# Side chains at the interface of a minibinder and an actinomycete globin

The starting design was a helical minibinder of 63 residues, modelled against a globin domain-containing protein from Actinomycetes. All structures and binding outcomes described here were computed, and none came from an assay.

Target sequence: MGEVLPMDARKLKDNFALVGANGVDVAEYFYADLFAREPRLRSMFPAAMAKQHEVLLAALSQIVSSVDDPDALVPFLRDLGRRHHGFGVAADHYAPVGASLLATLAHFSGPAWNADLERDWTAAYGVVAQVMTEAAAEPVS

Starting binder: SPADRAFEIYFAFLQIQIEFDDGEEFKETINSPEFRKYYRTAPPEQQREIDEMIRYWRENYEQ

Folding the sequences together gives this model.
């Protein structure tokens, strides 16, 4: 796959701008969807989640803004993956996160959602997961 | 197991909380009653992973 992402970065940024116009409702929807998929997770999070919604939007915005800039994106993702040492062993445990993200994007995109966007977002998530998995699997001496 | 999956997802989100907003969200989370209840009842291995994460946060953000 190399450093260049296998998707149309402009389409992703345009779609995220459309979705992001809904503000923190996007993050609220994402967490609600994720908690429905992983019910055990809800009780681990605080009852009031305004900060978690803001932080999630900030994280998504940073990743999307860098999707066509691997010099900025890859080191950031490697740093995240390196500190989460379990990710490289149990990456399939995070499939519900990807599913919730796609469901959220589709929901707020409405009629703009199509198979090309779904394919490109799936590819973008896959690249993020791959970079983090590779970083988490790196030996420590 | 469903419990292991939930923990791994939760742990990833804790890591994001540390890396964004200069760790202030993480500080709020670890002082919450939900976190204290979970931590107190978590398996020892999960407690150790969380302890290491808290130590990392203190070393890089609390000081």

The binder's first helix supplied most of the interface. Its Arg5 formed a salt bridge with target Glu38, its Phe13 sat among hydrophobic side chains, and its Phe20 lay against a patch that included target Ala59 and Phe76. The second helix met target Lys51 and Val55, the third covered target Met44 to Pro46, and the fourth reached target Arg83 and His85. Each trial was compared with the best design so far, called the reference.

## Along the first helix

Trial 1 put tyrosine in place of Arg5 and leucine in place of Phe20, and predicted binding was much weaker. No reliable pose emerged. Tyrosine could not keep the salt bridge to target Glu38, and leucine offered less surface to the patch around target Phe76, but either change could have been responsible.

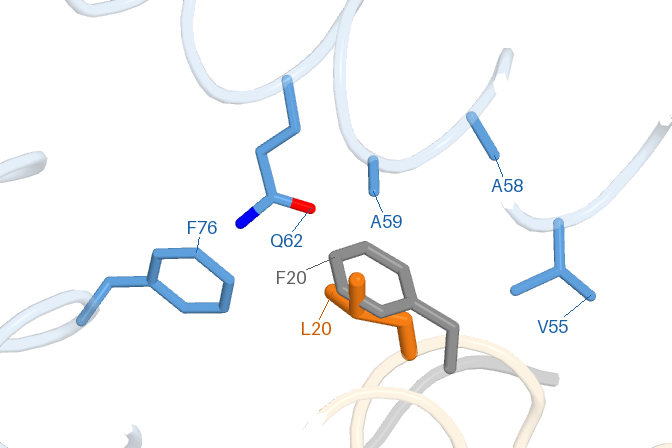
Leucine (orange) in place of Phe20 (gray), laid onto the reference pose, with target Val55, Ala59, Gln62 and Phe76 in blue. Dashes in these pictures mark polar contacts in a single prediction; only those that persist from model to model count as bonds in the text.

With methionine in place of Phe11, trial 2 gave much weaker predicted binding. The ring had rested against target His84, whereas the variant could not be placed with confidence. That contact alone did not explain so large a drop.

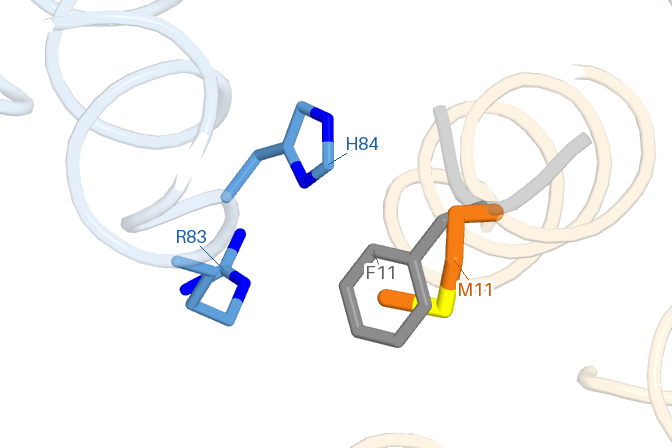
Methionine in place of Phe11, overlaid on the reference pose near target Arg83 and His84.

Trial 3 tested methionine in place of Phe13, which greatly weakened predicted binding. Phenylalanine had nestled among target Phe30, Tyr31, Leu34 and Phe45, and with methionine the pose became uncertain. Both side chains are hydrophobic, so this largely aromatic cluster probably favored the shape and rigidity of a ring.

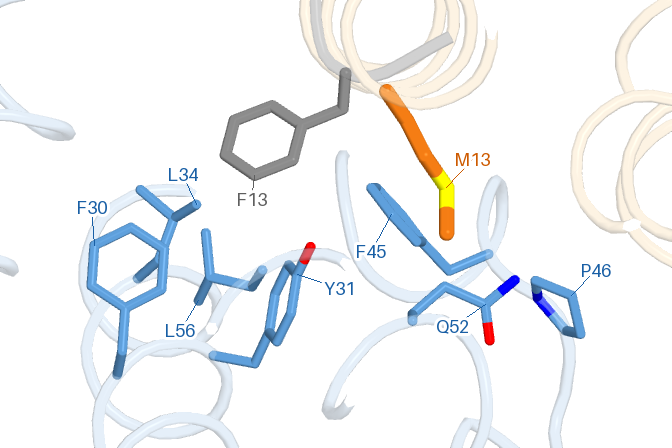
Methionine in place of Phe13, overlaid on the reference pose among target Phe30, Tyr31, Leu34 and Phe45.

Phenylalanine in place of Arg5 made predicted binding much weaker in trial 4, leaving no dependable pose. Arginine had lain along target His93 and Pro96 while pairing with target Glu38. A ring could offer packing but no positive charge, so the salt bridge was the likely loss, as it may have been in trial 1.

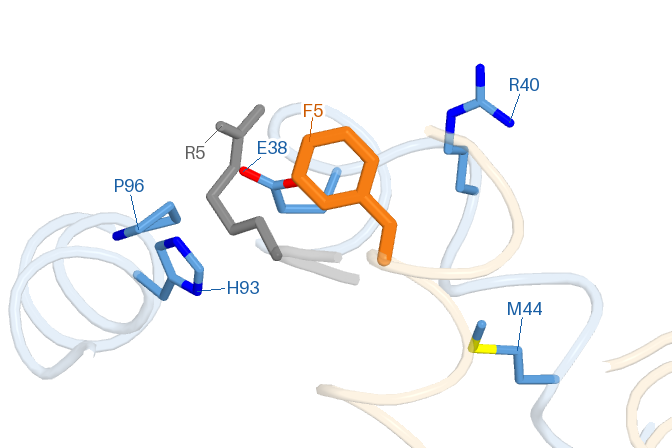
Phenylalanine in place of Arg5, overlaid on the reference pose near target Glu38, His93 and Pro96.

## Around target Phe87 and Arg40

Trial 5 put leucine in place of Glu49. Predicted binding was stronger, and this variant became the reference. Glutamate had touched target His85, whereas leucine met target Phe87, a plausible partner for a nonpolar side chain. Binder Phe7 and Glu8 also reached that ring, and Glu8 gained a hydrogen bond to target His93, although binder Tyr10 lost one to the backbone of target Met44.

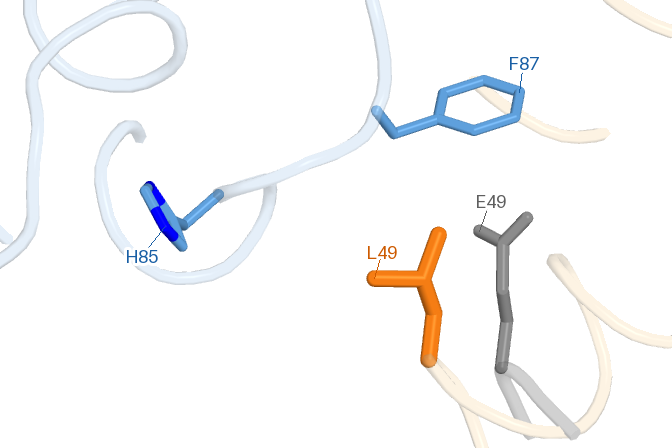
Leucine in place of Glu49, with target His85 and Phe87.

Tyrosines in place of both Pro2 and Ala6 left predicted binding much weaker in trial 6. Proline had grazed target Arg40 and alanine had sat against it, while the variant had no trustworthy pose. The large rings may have crowded this end of the interface, though neither was tested alone.

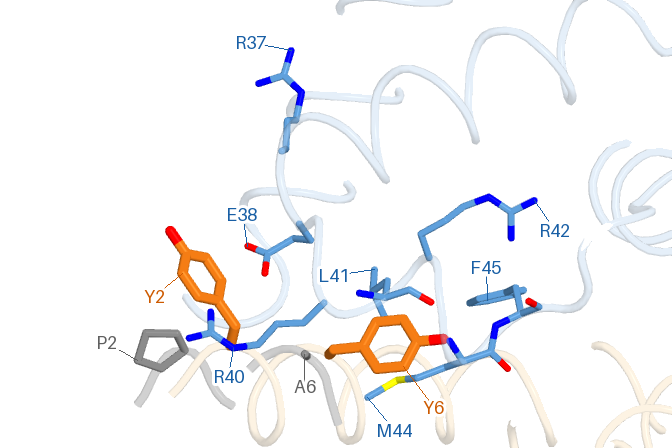
Tyrosines in place of Pro2 and Ala6, overlaid on the reference pose near target Glu38, Arg40 and Leu41.

In trial 7, alanine in place of Leu49 left predicted binding about the same. Alanine still touched target Phe87, though binder Gln15 lost a hydrogen bond to target His84. The gain in trial 5 therefore probably owed more to removing glutamate than to adding leucine's bulk. The reference kept leucine.

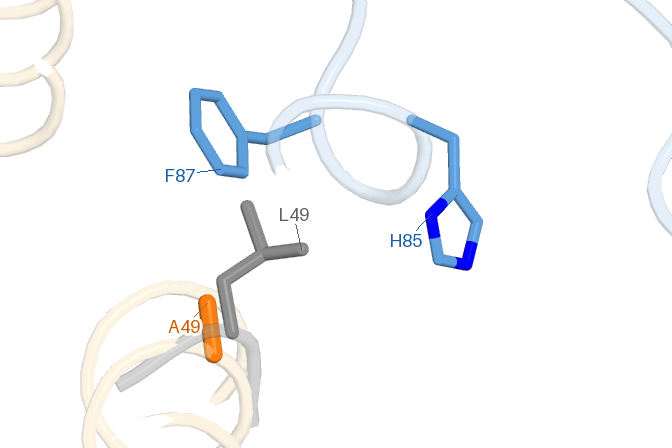
Alanine in place of Leu49, with target His85 and Phe87.

## The second helix and the middle of the first

Trial 8 put alanine in place of Glu25, and predicted binding became much weaker. Glutamate had stretched along target Lys51, Gln52 and Val55, hydrogen bonding to Gln52. The variant yielded no reliable pose, perhaps because a methyl group was too short to cover that surface.

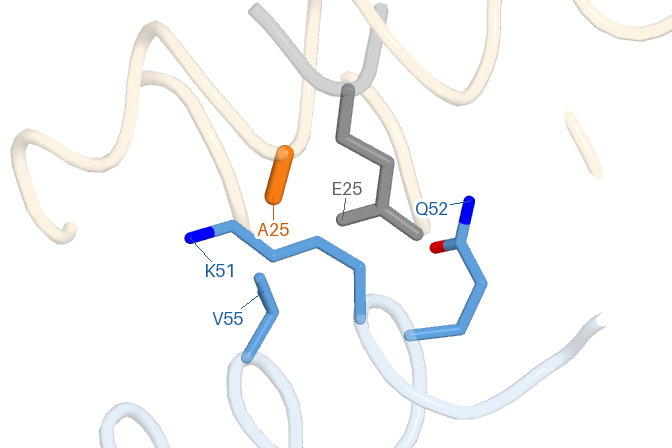
Alanine in place of Glu25, with target Lys51, Gln52 and Val55.

Leucine in place of Tyr10 made little difference to predicted binding in trial 9, and tyrosine stayed. Both residues lay against target Met44 and Phe45, suggesting that nonpolar bulk sufficed here without a ring. Elsewhere, the hydrogen bond to target Gln52 passed from binder Glu25 to binder Thr29.

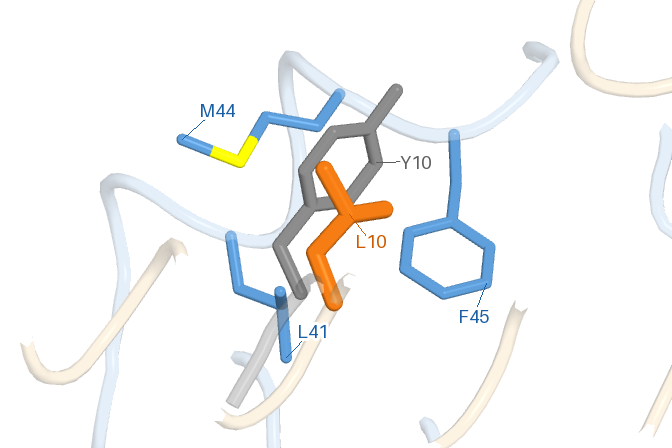
Leucine in place of Tyr10, with target Leu41, Met44 and Phe45.

Trial 10 combined lysine in place of Glu8 with valine in place of Tyr56, giving much weaker predicted binding and an uncertain pose. Glutamate had touched target Phe87 and hydrogen bonded to target His93, while tyrosine had both packed against and hydrogen bonded to target Arg83. The cost could have come from the reversed charge, the missing phenol ring or both.

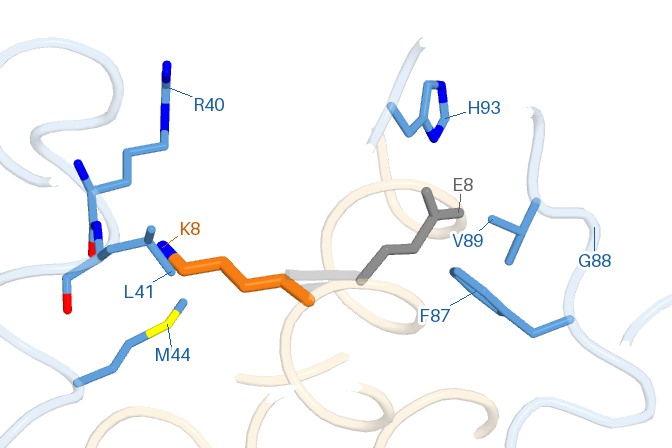
Lysine in place of Glu8, overlaid on the reference pose near target Phe87, Val89 and His93.

Trial 11 put methionine in place of Phe11 again, now in the reference carrying Leu49, and predicted binding was essentially unchanged. Methionine only brushed target His84, whose hydrogen bond with binder Gln15 gave way to a backbone hydrogen bond with binder Ala12. The change was not kept, but the contrast with trial 2 suggested that the added packing around target Phe87 had made the binder less dependent on Phe11.

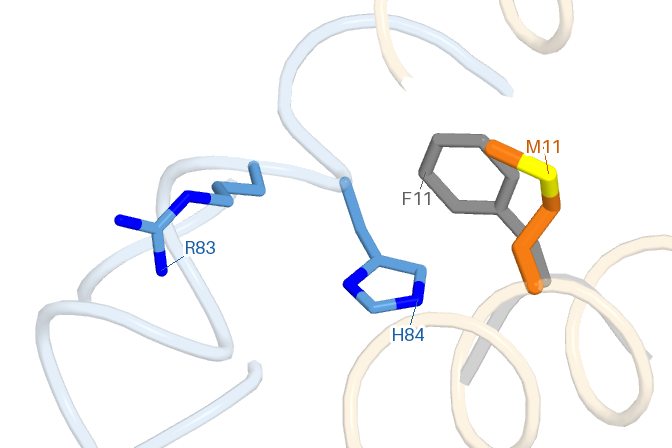
Methionine in place of Phe11, with target Arg83 and His84.

With glutamine in place of Thr29, predicted binding held steady in trial 12, and the reference stood. Threonine had scarcely reached target Gln52, whereas the longer glutamine hydrogen bonded to it. Such a bond may add little when it merely replaces bonds to water.

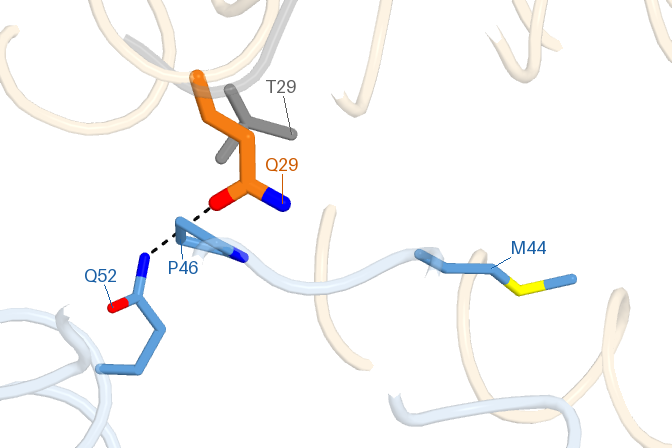
Glutamine in place of Thr29, with target Met44, Pro46 and Gln52.

Trial 13 put leucine in place of Glu25. Predicted binding was much stronger, and the variant became the reference. Leucine covered target Lys51, Gln52 and Val55 as glutamate had, without the hydrogen bond, while binder Glu28 gained a salt bridge to Lys51. Taken with the alanine result, this suggested that the site rewarded a side chain large enough to pack, preferably a nonpolar one.

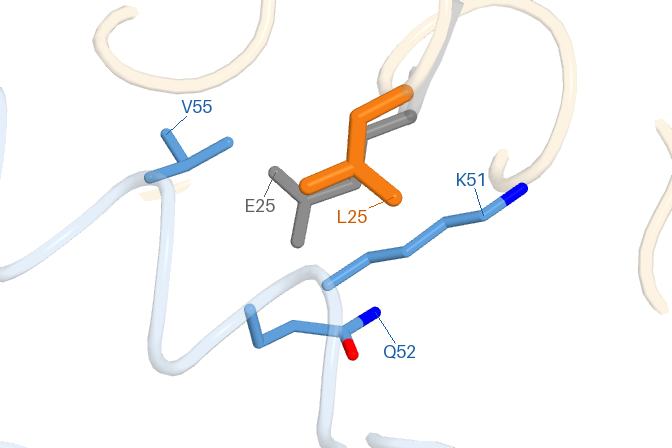
Leucine in place of Glu25, with target Lys51, Gln52 and Val55.

## The amino terminus

Leucine in place of Ser1 weakened predicted binding in trial 14. Serine had just skimmed target His93, leucine found no lasting partner, and binder Ile9 lost contact with target Glu38. The added hydrophobic surface apparently had nothing to bury itself against, though the contacts explained the decline only in part.

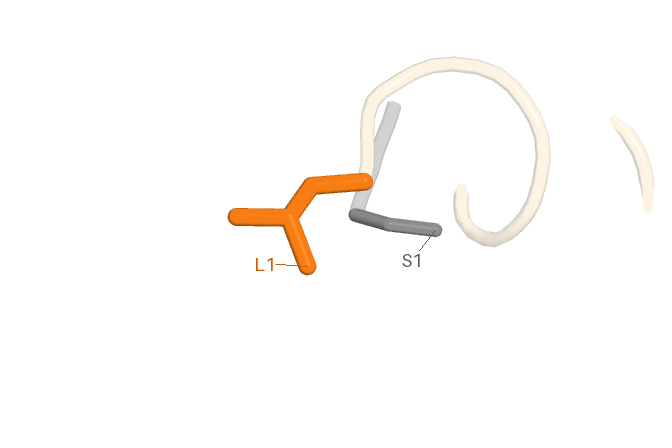
Leucine in place of Ser1, with no target residue near enough to be drawn.

In trial 15, glutamate in place of Ala3 gave similar predicted binding and was not retained. Alanine had hardly reached target Arg40, whereas glutamate leaned on it and formed a salt bridge. At the edge of the interface, the cost of stripping water from the charges may have offset their attraction.

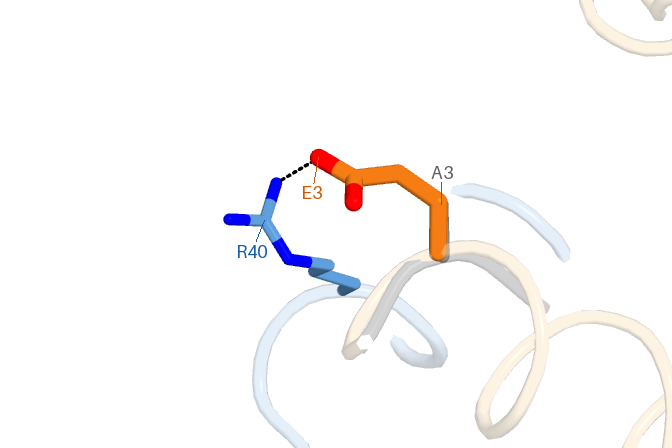
Glutamate in place of Ala3, with target Arg40.

## From target Phe76 to His93

Trial 16 tested arginine in place of Glu8, and predicted binding was about the same, so glutamate remained. Arginine kept contact with target Phe87 and a hydrogen bond to target His93. It left target Val89 but hydrogen bonded to the backbone of target Phe87 and Gly88. A positive charge thus seemed tolerable here, making charge reversal alone a doubtful explanation for trial 10.

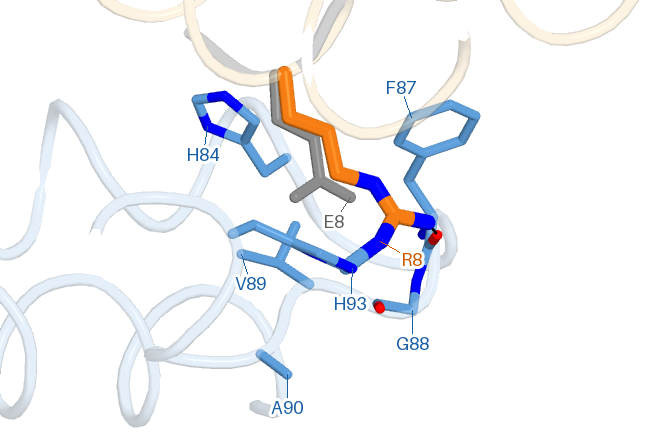
Arginine in place of Glu8, with target Phe87, Gly88, Val89 and His93.

Aspartate in place of Glu19 had no clear effect on predicted binding in trial 17 and was not carried forward. The shorter acid still touched target Phe76, avoided the like charge of target Asp79 and paired with target Arg83. Binder Gln15 lost its packing against Arg83, which may have cancelled any electrostatic benefit.

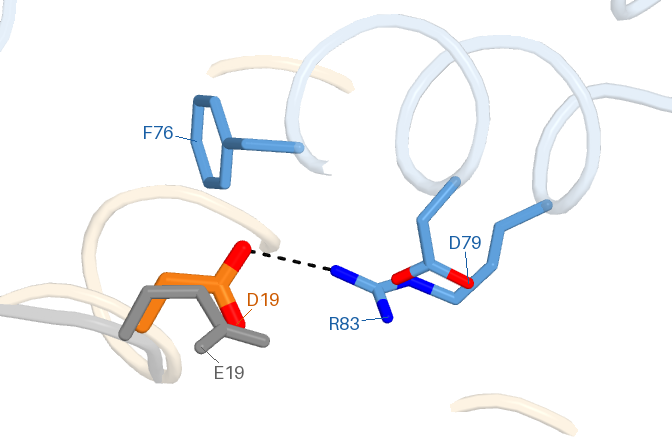
Aspartate in place of Glu19, with target Phe76, Asp79 and Arg83.

Trial 18 combined glycine in place of Glu8 with methionine in place of Phe11. Predicted binding was stronger, and both changes entered the reference. Glycine gave up the hydrogen bond to target His93 and only grazed the target, while methionine met target Phe87 where phenylalanine had met target Arg83 and His84. Binder Ile9 gained packing against target His93, as did binder Ala12 against target His84 and Val89. The smaller side chains may have let the helix settle closer, but glycine was never tested alone, so neither change could take the credit.

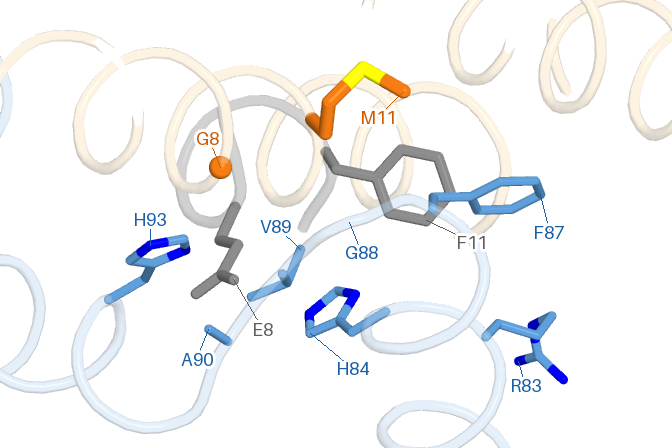
Glycine in place of Glu8 and methionine in place of Phe11, with target His84, Phe87, Val89 and His93.

## The target loop at Phe45 and Pro46

With aspartate in place of Glu34, trial 19 gave weaker predicted binding. Glutamate had rested on target Phe45 and Pro46, whereas aspartate held no consistent contact, and binder Ala6 also parted from target Leu41. Since the charge was the same, the loss of reach from one fewer methylene group was the likely cause.

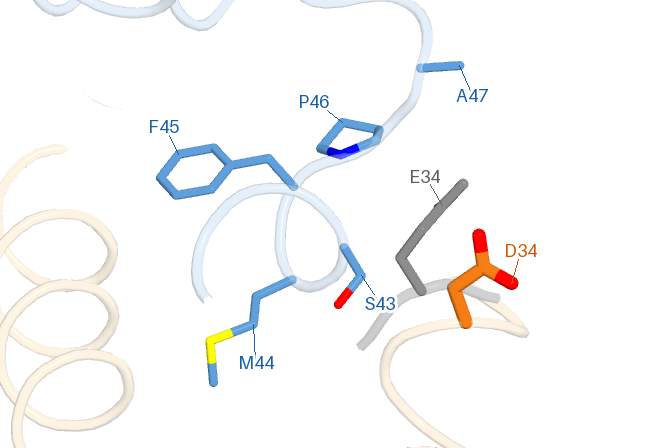
Aspartate in place of Glu34, with target Phe45 and Pro46.

## The interface as a whole

The best design in the series was that of trial 18, with glycine in place of Glu8, methionine in place of Phe11, and leucines in place of Glu25 and Glu49. Its interface was modelled with confidence, and its predicted binding was much stronger than that of the start.

Final binder: SPADRAFGIYMAFLQIQIEFDDGELFKETINSPEFRKYYRTAPPEQQRLIDEMIRYWRENYEQ

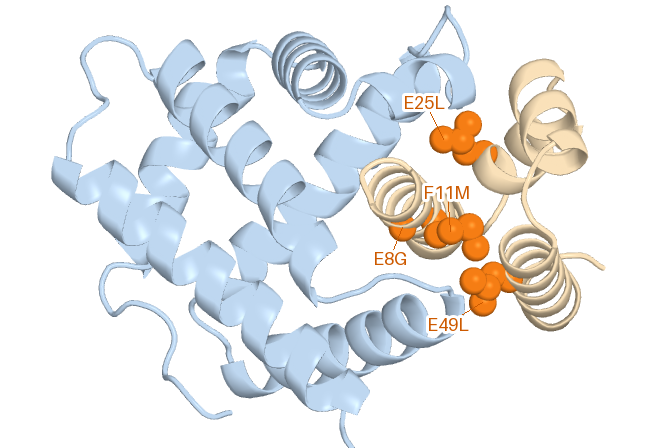
The final complex, with the target in pale blue, the binder in pale orange and the side chains that differ from the start as orange spheres.

Against this target, the predictions favored an aromatic ring at binder position 13 for the cluster around target Phe30, and arginine at position 5 opposite target Glu38. They preferred a sizeable nonpolar residue at binder position 25, a nonpolar one at position 49 beside target Phe87, and the full reach of glutamate at position 34. Glycine at binder position 8 and methionine at position 11 were favored as a pair, while position 10 accepted either tyrosine or leucine. Binder Pro2, Ala6, Phe20 and Tyr56 seemed prudent to keep, though each was changed only in combination.

The predictions went against aromatic rings at binder position 5, shortened side chains at positions 25 and 34, and leucine at the amino terminus. Extra hydrogen bonds and salt bridges from binder positions 3, 8, 19 and 29 brought no clear benefit, whereas each gain in predicted binding involved exchanging an interface glutamate for an uncharged residue while keeping or extending the packing nearby.